The binder covered a mostly helical face of an Acinetobacter protein, the lysozyme inhibitor LprI-like N-terminal domain-containing protein. On this surface, hydrophobic side chains lay among acidic ones, beside a glycine-rich loop.

Target sequence: MKKLLLLSLFFSGGAWAGCENPKTSHEIQQCLSTQITLLKKELNTAYGKLYKQTQAKKELDSAQKAWLKYKDLQCGDFIIADAGYGSGQATYDLACQAELIEQRTSFIKNQLN

Starting minibinder, 93 residues: MSPEEEREARAAAEEFIRRMREAHEEAQRQPSPLSRLVALILADRREKRKLVARFGEEVFRRIEQLAREHLAASGDPADQAILAVVPNDGAHD

Predicted starting complex, target first:
């Protein structure tokens, strides 16, 4: 006699599934990593819309490349180095990235027609 | 670690928990589950920087251990959310 776990099948495998109450640093890092993947997709969608609308494509591309470099320096380099004690560096880097990607996406969306 | 440092570490752990409870309450004003989690992580980073600057790394590690033990013993959901963002040497669950 088999019992189906229908609650598991109701999850679309969405970004926040299993992240409502993370209980460990590892679970938090997995949740943040999944969210960052989705935030990057949202950013890329907004960026693509702006790219199609603008005459200034070279300038936009240069700004986006500079922003990507800035993100890596601010999160991957500065936040990790500044946190240089104990554990937590990976979590702080991921939180930094999520914040910057959300901010960039909002800025790009504000430029859309 | 000296008995005086131990007393100071215990007092600092209680203060850290109090400040993290305040941060958790403030984070609830964020519009999304992600932004609430990020706000709490940033508060943890900010409070730990203060403790390391004041006490040095050795006493700070004791403060963090004491805070985690207190939060783990708590039945309060806010304390469990705080416990999850307080980094440790290695999660074993």
């Amino acid at each position: 006699m088999k019992k189906l776990l229908l609650l598991s099948l109701f999850f679309s495998g969405g970004a926040w599934a299993g992240c409502e109450n993370p209980k460990t640093s590892h679970e938090i890092q997995q949740c943040l990593s999944t969210q960052i993947t989705l935030l990057k997709k949202e950013l890329n969608t907004a960026y693509g819309k702006l790219y199609k609308q603008t005459q200034a494509k070279k300038e936009l591309d240069s700004a986006q490349k500079a922003w990507l470099k800035y993100k890596d320096l601010q999160c991957g380099d500065f936040i990790i180095a500044d946190a240089g004690y104990g554990s937590g560096q990976a979590t702080y880097d991921l939180a930094c990235q999520a914040e910057l990607i959300e901010q960039r996406t909002s800025f790009i969306k504000n430029q859309l027609n | 670690m000296s008995p005086e440092e131990e007393r100071e570490a215990r007092a600092a752990a209680e203060e850290f928990i109090r400040r993290m409870r305040e941060a958790h309450e403030e984070a609830q004003r964020q519009p999304s589950p992600l932004s609430r989690l990020v706000a709490l992580i940033l508060a943890d980073r900010r409070e730990k920087r203060k403790l390391v600057a004041r006490f040095g790394e050795e006493v700070f590690r004791r403060i963090e251990q004491l805070a985690r033990e207190h939060l783990a013993a708590s039945g309060d959901p806010a304390d469990q959310a705080i416990l999850a963002v307080v980094p440790n040497d290695g999660a074993h669950d």

The binder's second helix made most of the contacts. Its Leu34, Leu37, Val38 and Ile41 lay against the target, Asp44 hydrogen-bonded to target Tyr92, and Arg45 and Arg49 formed salt bridges with target Asp82. Every structure and binding effect described here was computed, not measured. Each step was made from the working design, the best one up to that point, and compared with it.

## Step 1: Positions 34 and 91

Leu34→Ala with Ala91→Tyr left predicted binding about the same, and neither was kept. The shorter side chain in helix 2 gave up target Trp16 and Leu39, retained Gln35 and met Cys19. The new loop tyrosine only grazed target Ser87.

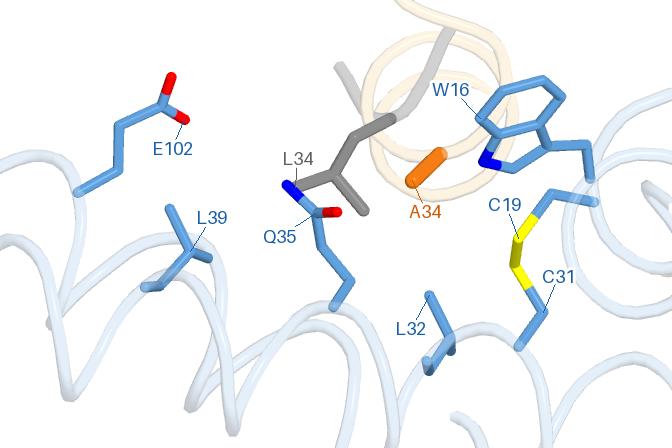
Leu34→Ala, with the old side chain gray, the new one orange, and target residues including Trp16, Cys19, Gln35 and Leu39 blue. Each close-up shows one of several predicted models, with close polar atoms joined by dashes; the text counts only contacts that most of the models share.

## Step 2: Position 45

Arg45→Leu increased predicted affinity and entered the working design. Leucine gave up the salt bridge to target Asp82 but stayed against Tyr92 and added Ile79 and Ala83, while binder Lys48 gained a hydrogen bond to the target's Ala83 backbone. Covering this nonpolar patch was probably worth more than the charge pair.

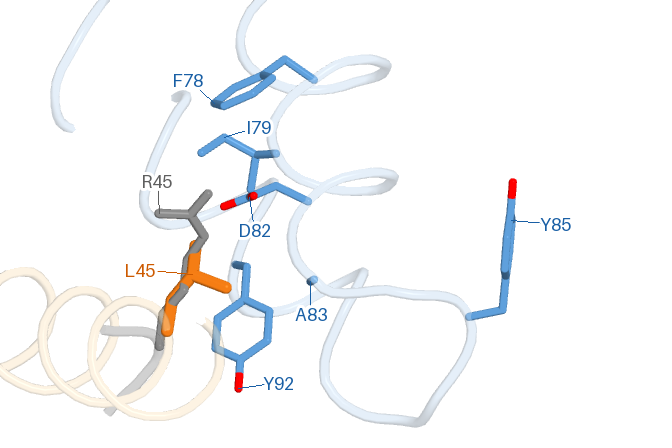
Arg45→Leu among target Ile79, Asp82, Ala83 and Tyr92.

## Step 3: Position 45

The calculation was indifferent to Leu45→Met, so leucine stayed. Methionine still covered target Ile79 and Tyr92, though its contact with Ala83 and binder Lys48's bond to that residue were missing. Another hydrophobic side chain of similar size apparently served as well.

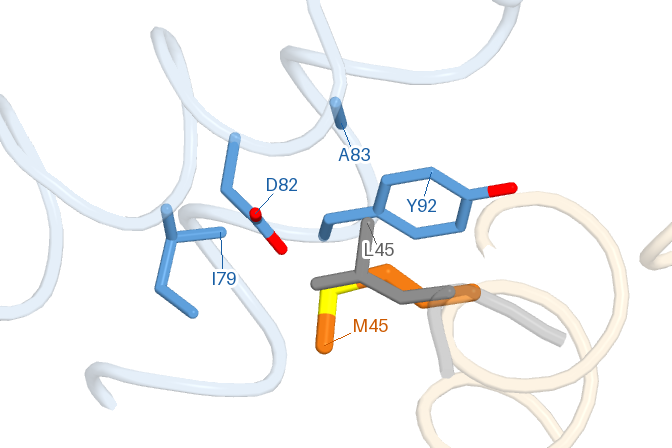
Leu45→Met beside target Ile79, Ala83 and Tyr92.

## Step 4: Position 88

Asn88→Tyr made no real difference to predicted affinity and was dropped. This loop position went from brushing target Ser87 to forming a backbone hydrogen bond with it, while binder Pro87 lost its contact with the same serine. The two changes may have cancelled.

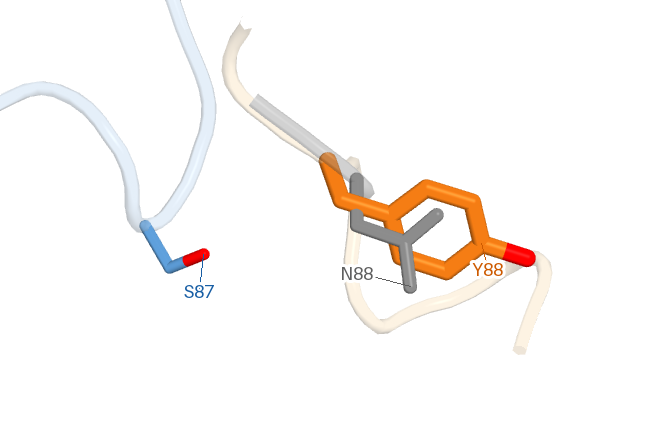
Asn88→Tyr near target Ser87.

## Step 5: Position 44

With Asp44→Asn, predicted binding was stronger, and the substitution was carried forward. Both side chains hydrogen-bonded to target Tyr92, so the contacts did not explain the gain. A neutral amide may have been easier to bury than a carboxylate, particularly against a surface bearing acidic groups.

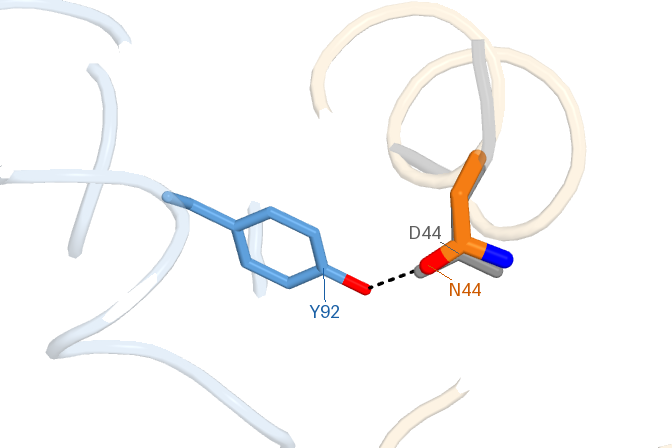
Asp44→Asn beside target Tyr92.

## Step 6: Position 64

Predicted affinity held steady after Glu64→Lys, which was not adopted. Either side chain, projecting from helix 3, scarcely reached target Ser87, which probably explained why even a charge reversal mattered so little.

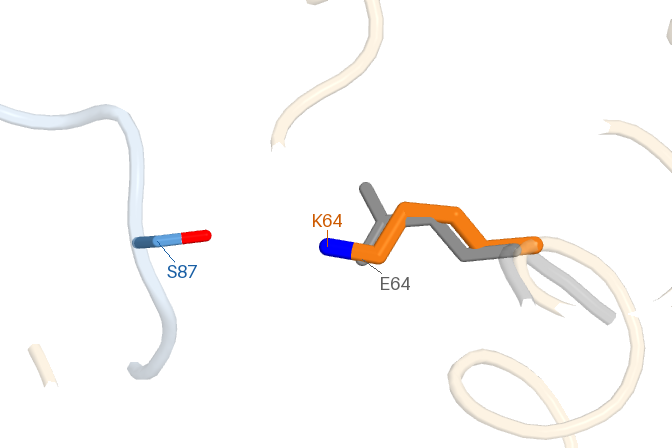
Glu64→Lys near target Ser87.

## Step 7: Positions 44 and 48

Asn44→Leu with Lys48→Glu was disfavored by the calculation and discarded. Leu44 rested against target Tyr92 but could not hydrogen-bond to it. Glu48 bonded to that tyrosine instead, abandoning the lysine's bonds to the backbone of target Ala83 and Ser87. Either substitution could have contributed to the loss.

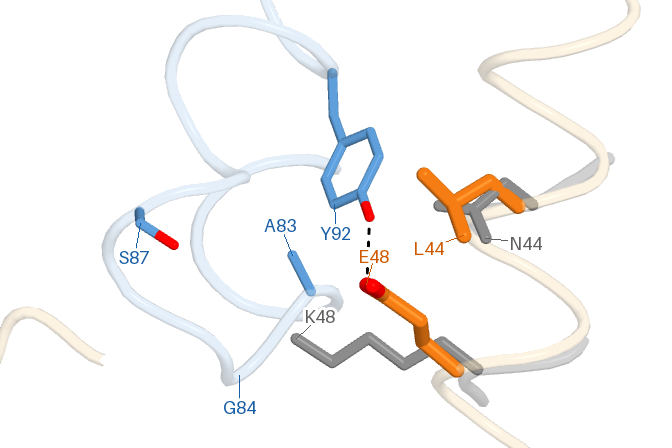
Asn44→Leu and Lys48→Glu with target Ala83, Ser87 and Tyr92.

## Step 8: Position 88

Asn88→His had no appreciable effect on predicted binding, and asparagine remained. A glancing contact with target Ser25 gave way to equally faint ones with Lys23 and Ser87, suggesting a position at the rim of the interface.

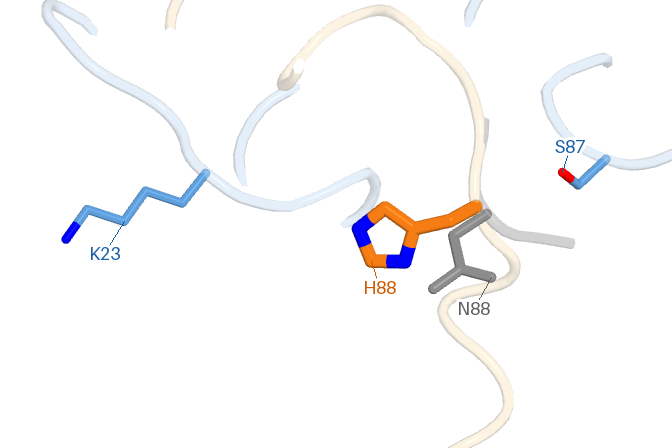
Asn88→His near target Lys23 and Ser87.

## Step 9: Position 48

Predicted affinity decreased sharply with Lys48→Gln, so lysine was retained. Glutamine hydrogen-bonded to target Tyr92 in place of the Ala83 and Ser87 backbone. Lysine's long chain ends in an ammonium group that can engage several carbonyl oxygens at once, and a bond to tyrosine was apparently a poor replacement.

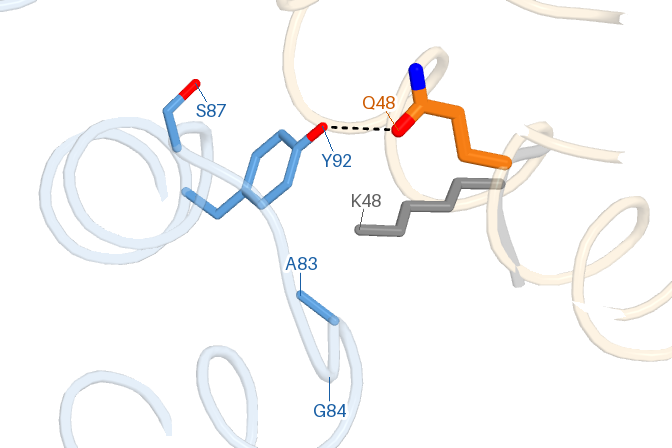
Lys48→Gln with target Ala83, Gly84, Ser87 and Tyr92.

## Step 10: Positions 35 and 37

Ser35→Pro together with Leu37→Asp made predicted binding much weaker, and both were rejected. Proline reached target Gln35, where serine had lacked a steady partner. Aspartate lost the leucine's packing against target Leu32 and only skimmed Pro22 and Ile28. A charge facing nonpolar residues and a proline in a helix were both plausible costs, but the step did not separate them.

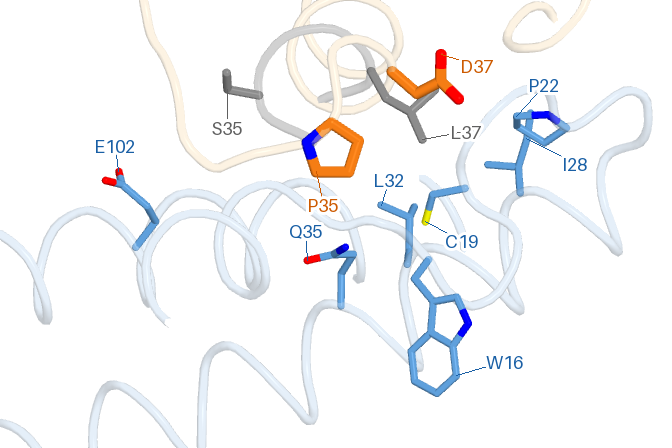
Ser35→Pro and Leu37→Asp with target Pro22, Ile28, Leu32 and Gln35.

## Step 11: Position 38

Val38→Leu decreased predicted affinity and was set aside. Leucine kept target Ala95 and extended to Ala98 and Glu99, but binder Leu34 came away from target Leu39, and binder Leu42 from target Ala95. The extra bulk seemed to come at the expense of its neighbors' fit.

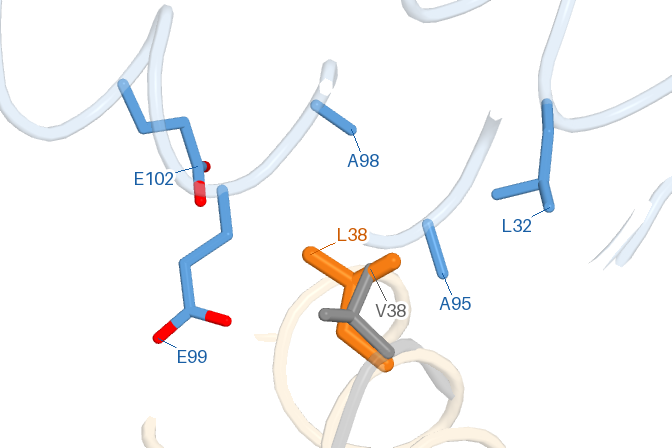
Val38→Leu beside target Ala95, Ala98 and Glu99.

## Step 12: Position 35

Ser35→Leu was neither favored nor disfavored by the calculation, and serine stayed. Leucine found a new contact on target Glu102, perhaps offset by the loss of those between binder Leu37 and target Leu32, and between binder Val85 and target Ile28.

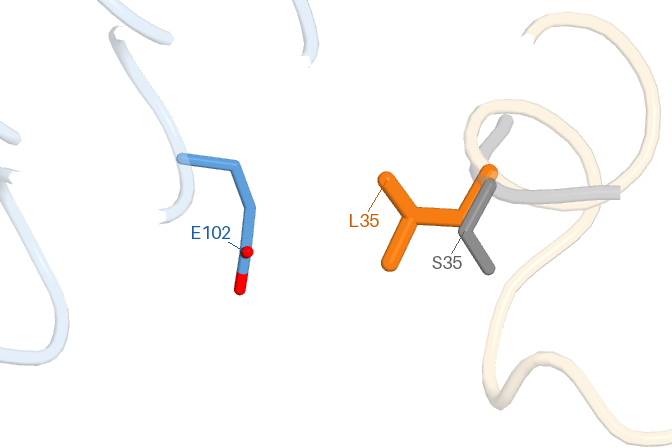
Ser35→Leu beside target Glu102.

## Step 13: Position 48

After Lys48→His, predicted binding was far weaker, and the working design stood. Histidine made only marginal contact with target Ala83 and Tyr92, and both backbone hydrogen bonds disappeared. The shorter, mostly neutral side chain presumably lacked the reach and bonding capacity of lysine.

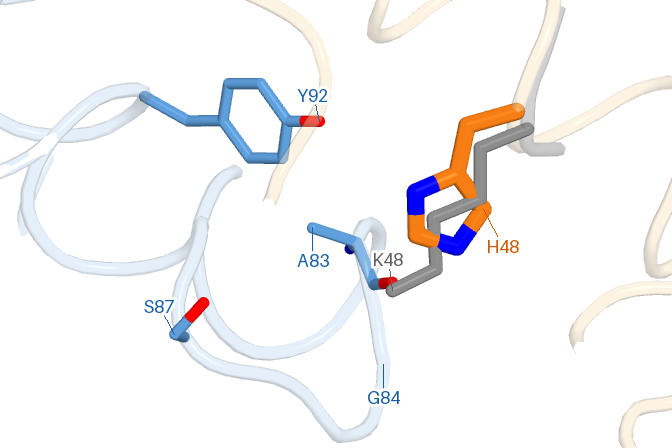
Lys48→His with target Ala83, Ser87 and Tyr92.

## Step 14: Positions 38 and 49

The calculation strongly disfavored Val38→Leu combined with Arg49→Tyr, and neither was kept. Leu38 gained and disrupted the same contacts as before. Tyr49 lay against target Asp82 and Ala83, replacing the salt bridge to Asp82 with a hydrogen bond. Because the pair fared worse than Val38→Leu alone, the arginine's charge was probably useful.

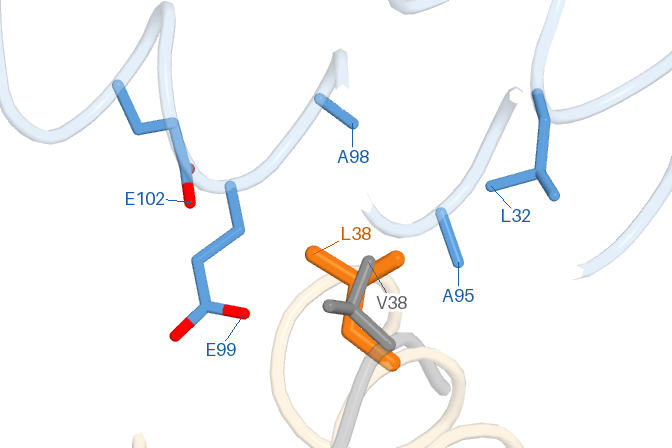
Val38→Leu among target Leu32, Ala95, Ala98 and Glu99.

## Step 15: Positions 45 and 88

Leu45→Lys with Asn88→Pro gave weaker predicted binding and was dropped. Lysine kept the contacts with target Ile79, Ala83 and Tyr92 and added a salt bridge to Asp82. Proline, like asparagine, hardly met target Ser25. The result echoed the earlier preference for leucine over arginine, although a stiffer loop could also have been responsible.

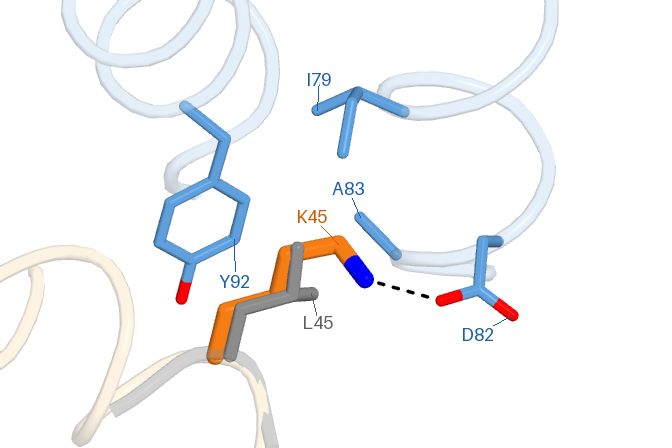
Leu45→Lys among target Ile79, Asp82, Ala83 and Tyr92.

## Step 16: Positions 45 and 64

Leu45→Tyr with Glu64→Gln increased predicted affinity, and both joined the working design. Tyrosine preserved the packing against target Ile79, Ala83 and Tyr92 while also touching and hydrogen-bonding to Asp82. Gln64 lost the glutamate's faint contact with target Ser87. An uncharged ring serving both the nonpolar patch and the acid was the likelier explanation, but neither substitution was tested alone.

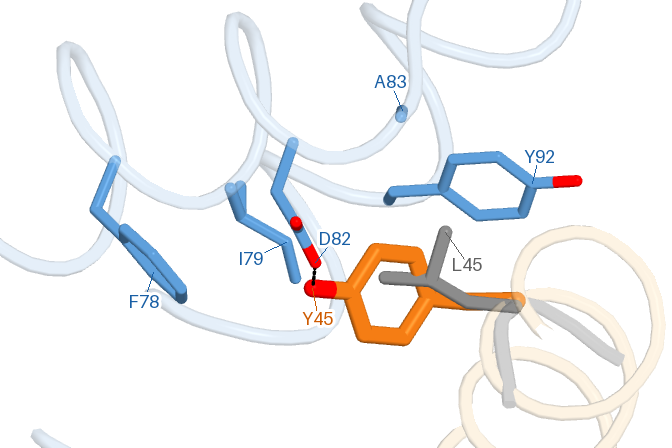
Leu45→Tyr with target Ile79, Asp82, Ala83 and Tyr92.

## Step 17: Positions 45 and 87

When Tyr45→Trp was paired with Pro87→Lys, predicted affinity decreased steeply, and the pair was discarded. Tryptophan still bonded to target Asp82 and reached Phe78, but left Ala83. Lys87 lost the proline's contact with target Gly88. Hydrogen bonds also vanished from binder Lys48 to the backbone of target Ala83 and Tyr85, and from binder Asp89 to target Ser87. The larger ring, the altered loop or both may have unsettled this region.

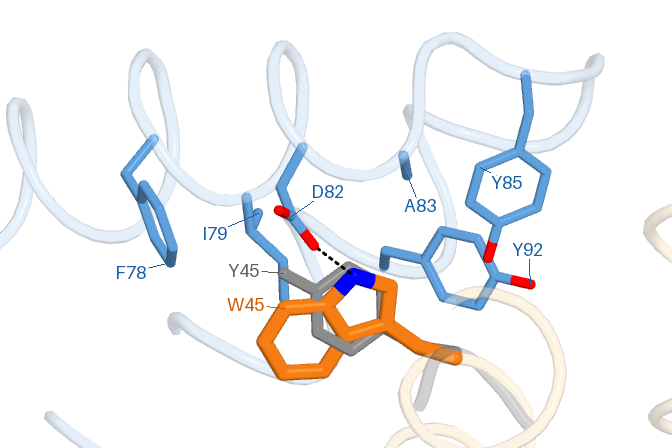
Tyr45→Trp among target Phe78, Ile79, Asp82, Ala83 and Tyr92.

## Step 18: Positions 45 and 57

Tyr45→Glu with Glu57→Asp was heavily disfavored by the calculation and rejected. The binder could not be placed reliably, so there were no new contacts to interpret. Glu57 had only grazed target Tyr85, whereas replacing Tyr45 removed a well-packed ring and would have put an acid beside target Asp82, a plausible but unproven cause.

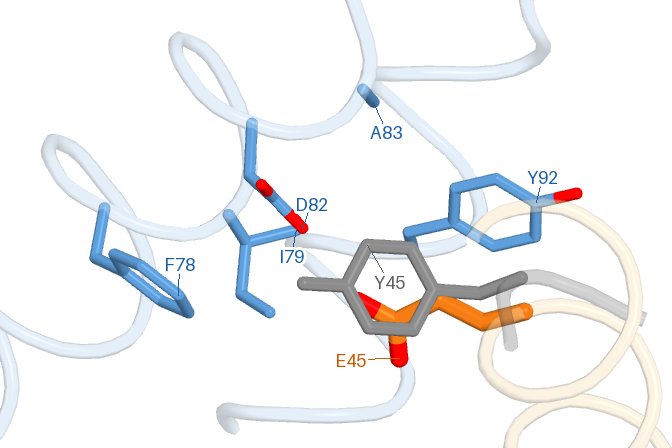
Tyr45→Glu with target Ile79, Asp82, Ala83 and Tyr92.

## What the predictions favored

The best design came from step 16 and differed from the start by Asp44→Asn, Arg45→Tyr and Glu64→Gln. Its predicted binding was much stronger than the starting design's, and its interface was modelled with confidence.

Final sequence: MSPEEEREARAAAEEFIRRMREAHEEAQRQPSPLSRLVALILANYREKRKLVARFGEEVFRRIQQLAREHLAASGDPADQAILAVVPNDGAHD

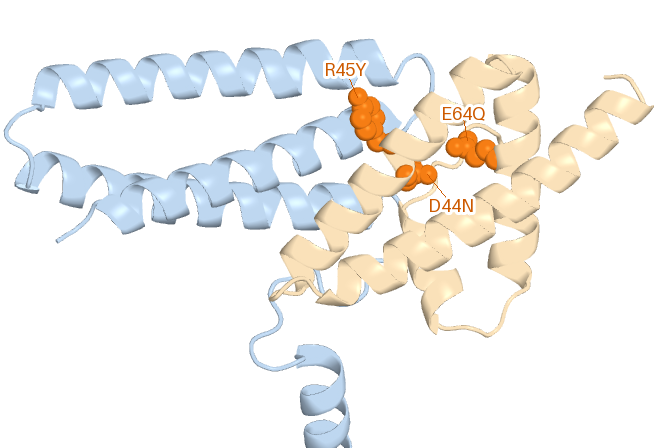
The final complex, with the target pale blue, the binder pale orange and the side chains that differ from the start as orange spheres.

Binder helix 2 carried most of the interface, with support from Ala84, Pro87 and Asp89. Its Leu34, Val38, Ile41 and Leu42 formed a nonpolar strip, within which the predictions favored compact valine over leucine opposite target Ala95. Farther along, they favored a neutral hydrogen-bonding amide at 44, facing target Tyr92, and an uncharged, largely hydrophobic side chain at 45, with tyrosine also able to bond to target Asp82. They also favored keeping Lys48 for the target backbone around Ala83, and probably Arg49 for its salt bridge to target Asp82.

Single substitutions at binder positions 35, 64 and 88 made little computed difference. The clearest things to avoid were replacing Lys48 and enlarging Val38. Acids at 37 or 45, proline at 35, and lysine or tryptophan at 45 were also suspect, though each was tried only in a pair. Overall, the predictions favored a helix that covered the nonpolar patches without crowding them and kept its hydrogen bonds to the target's loop.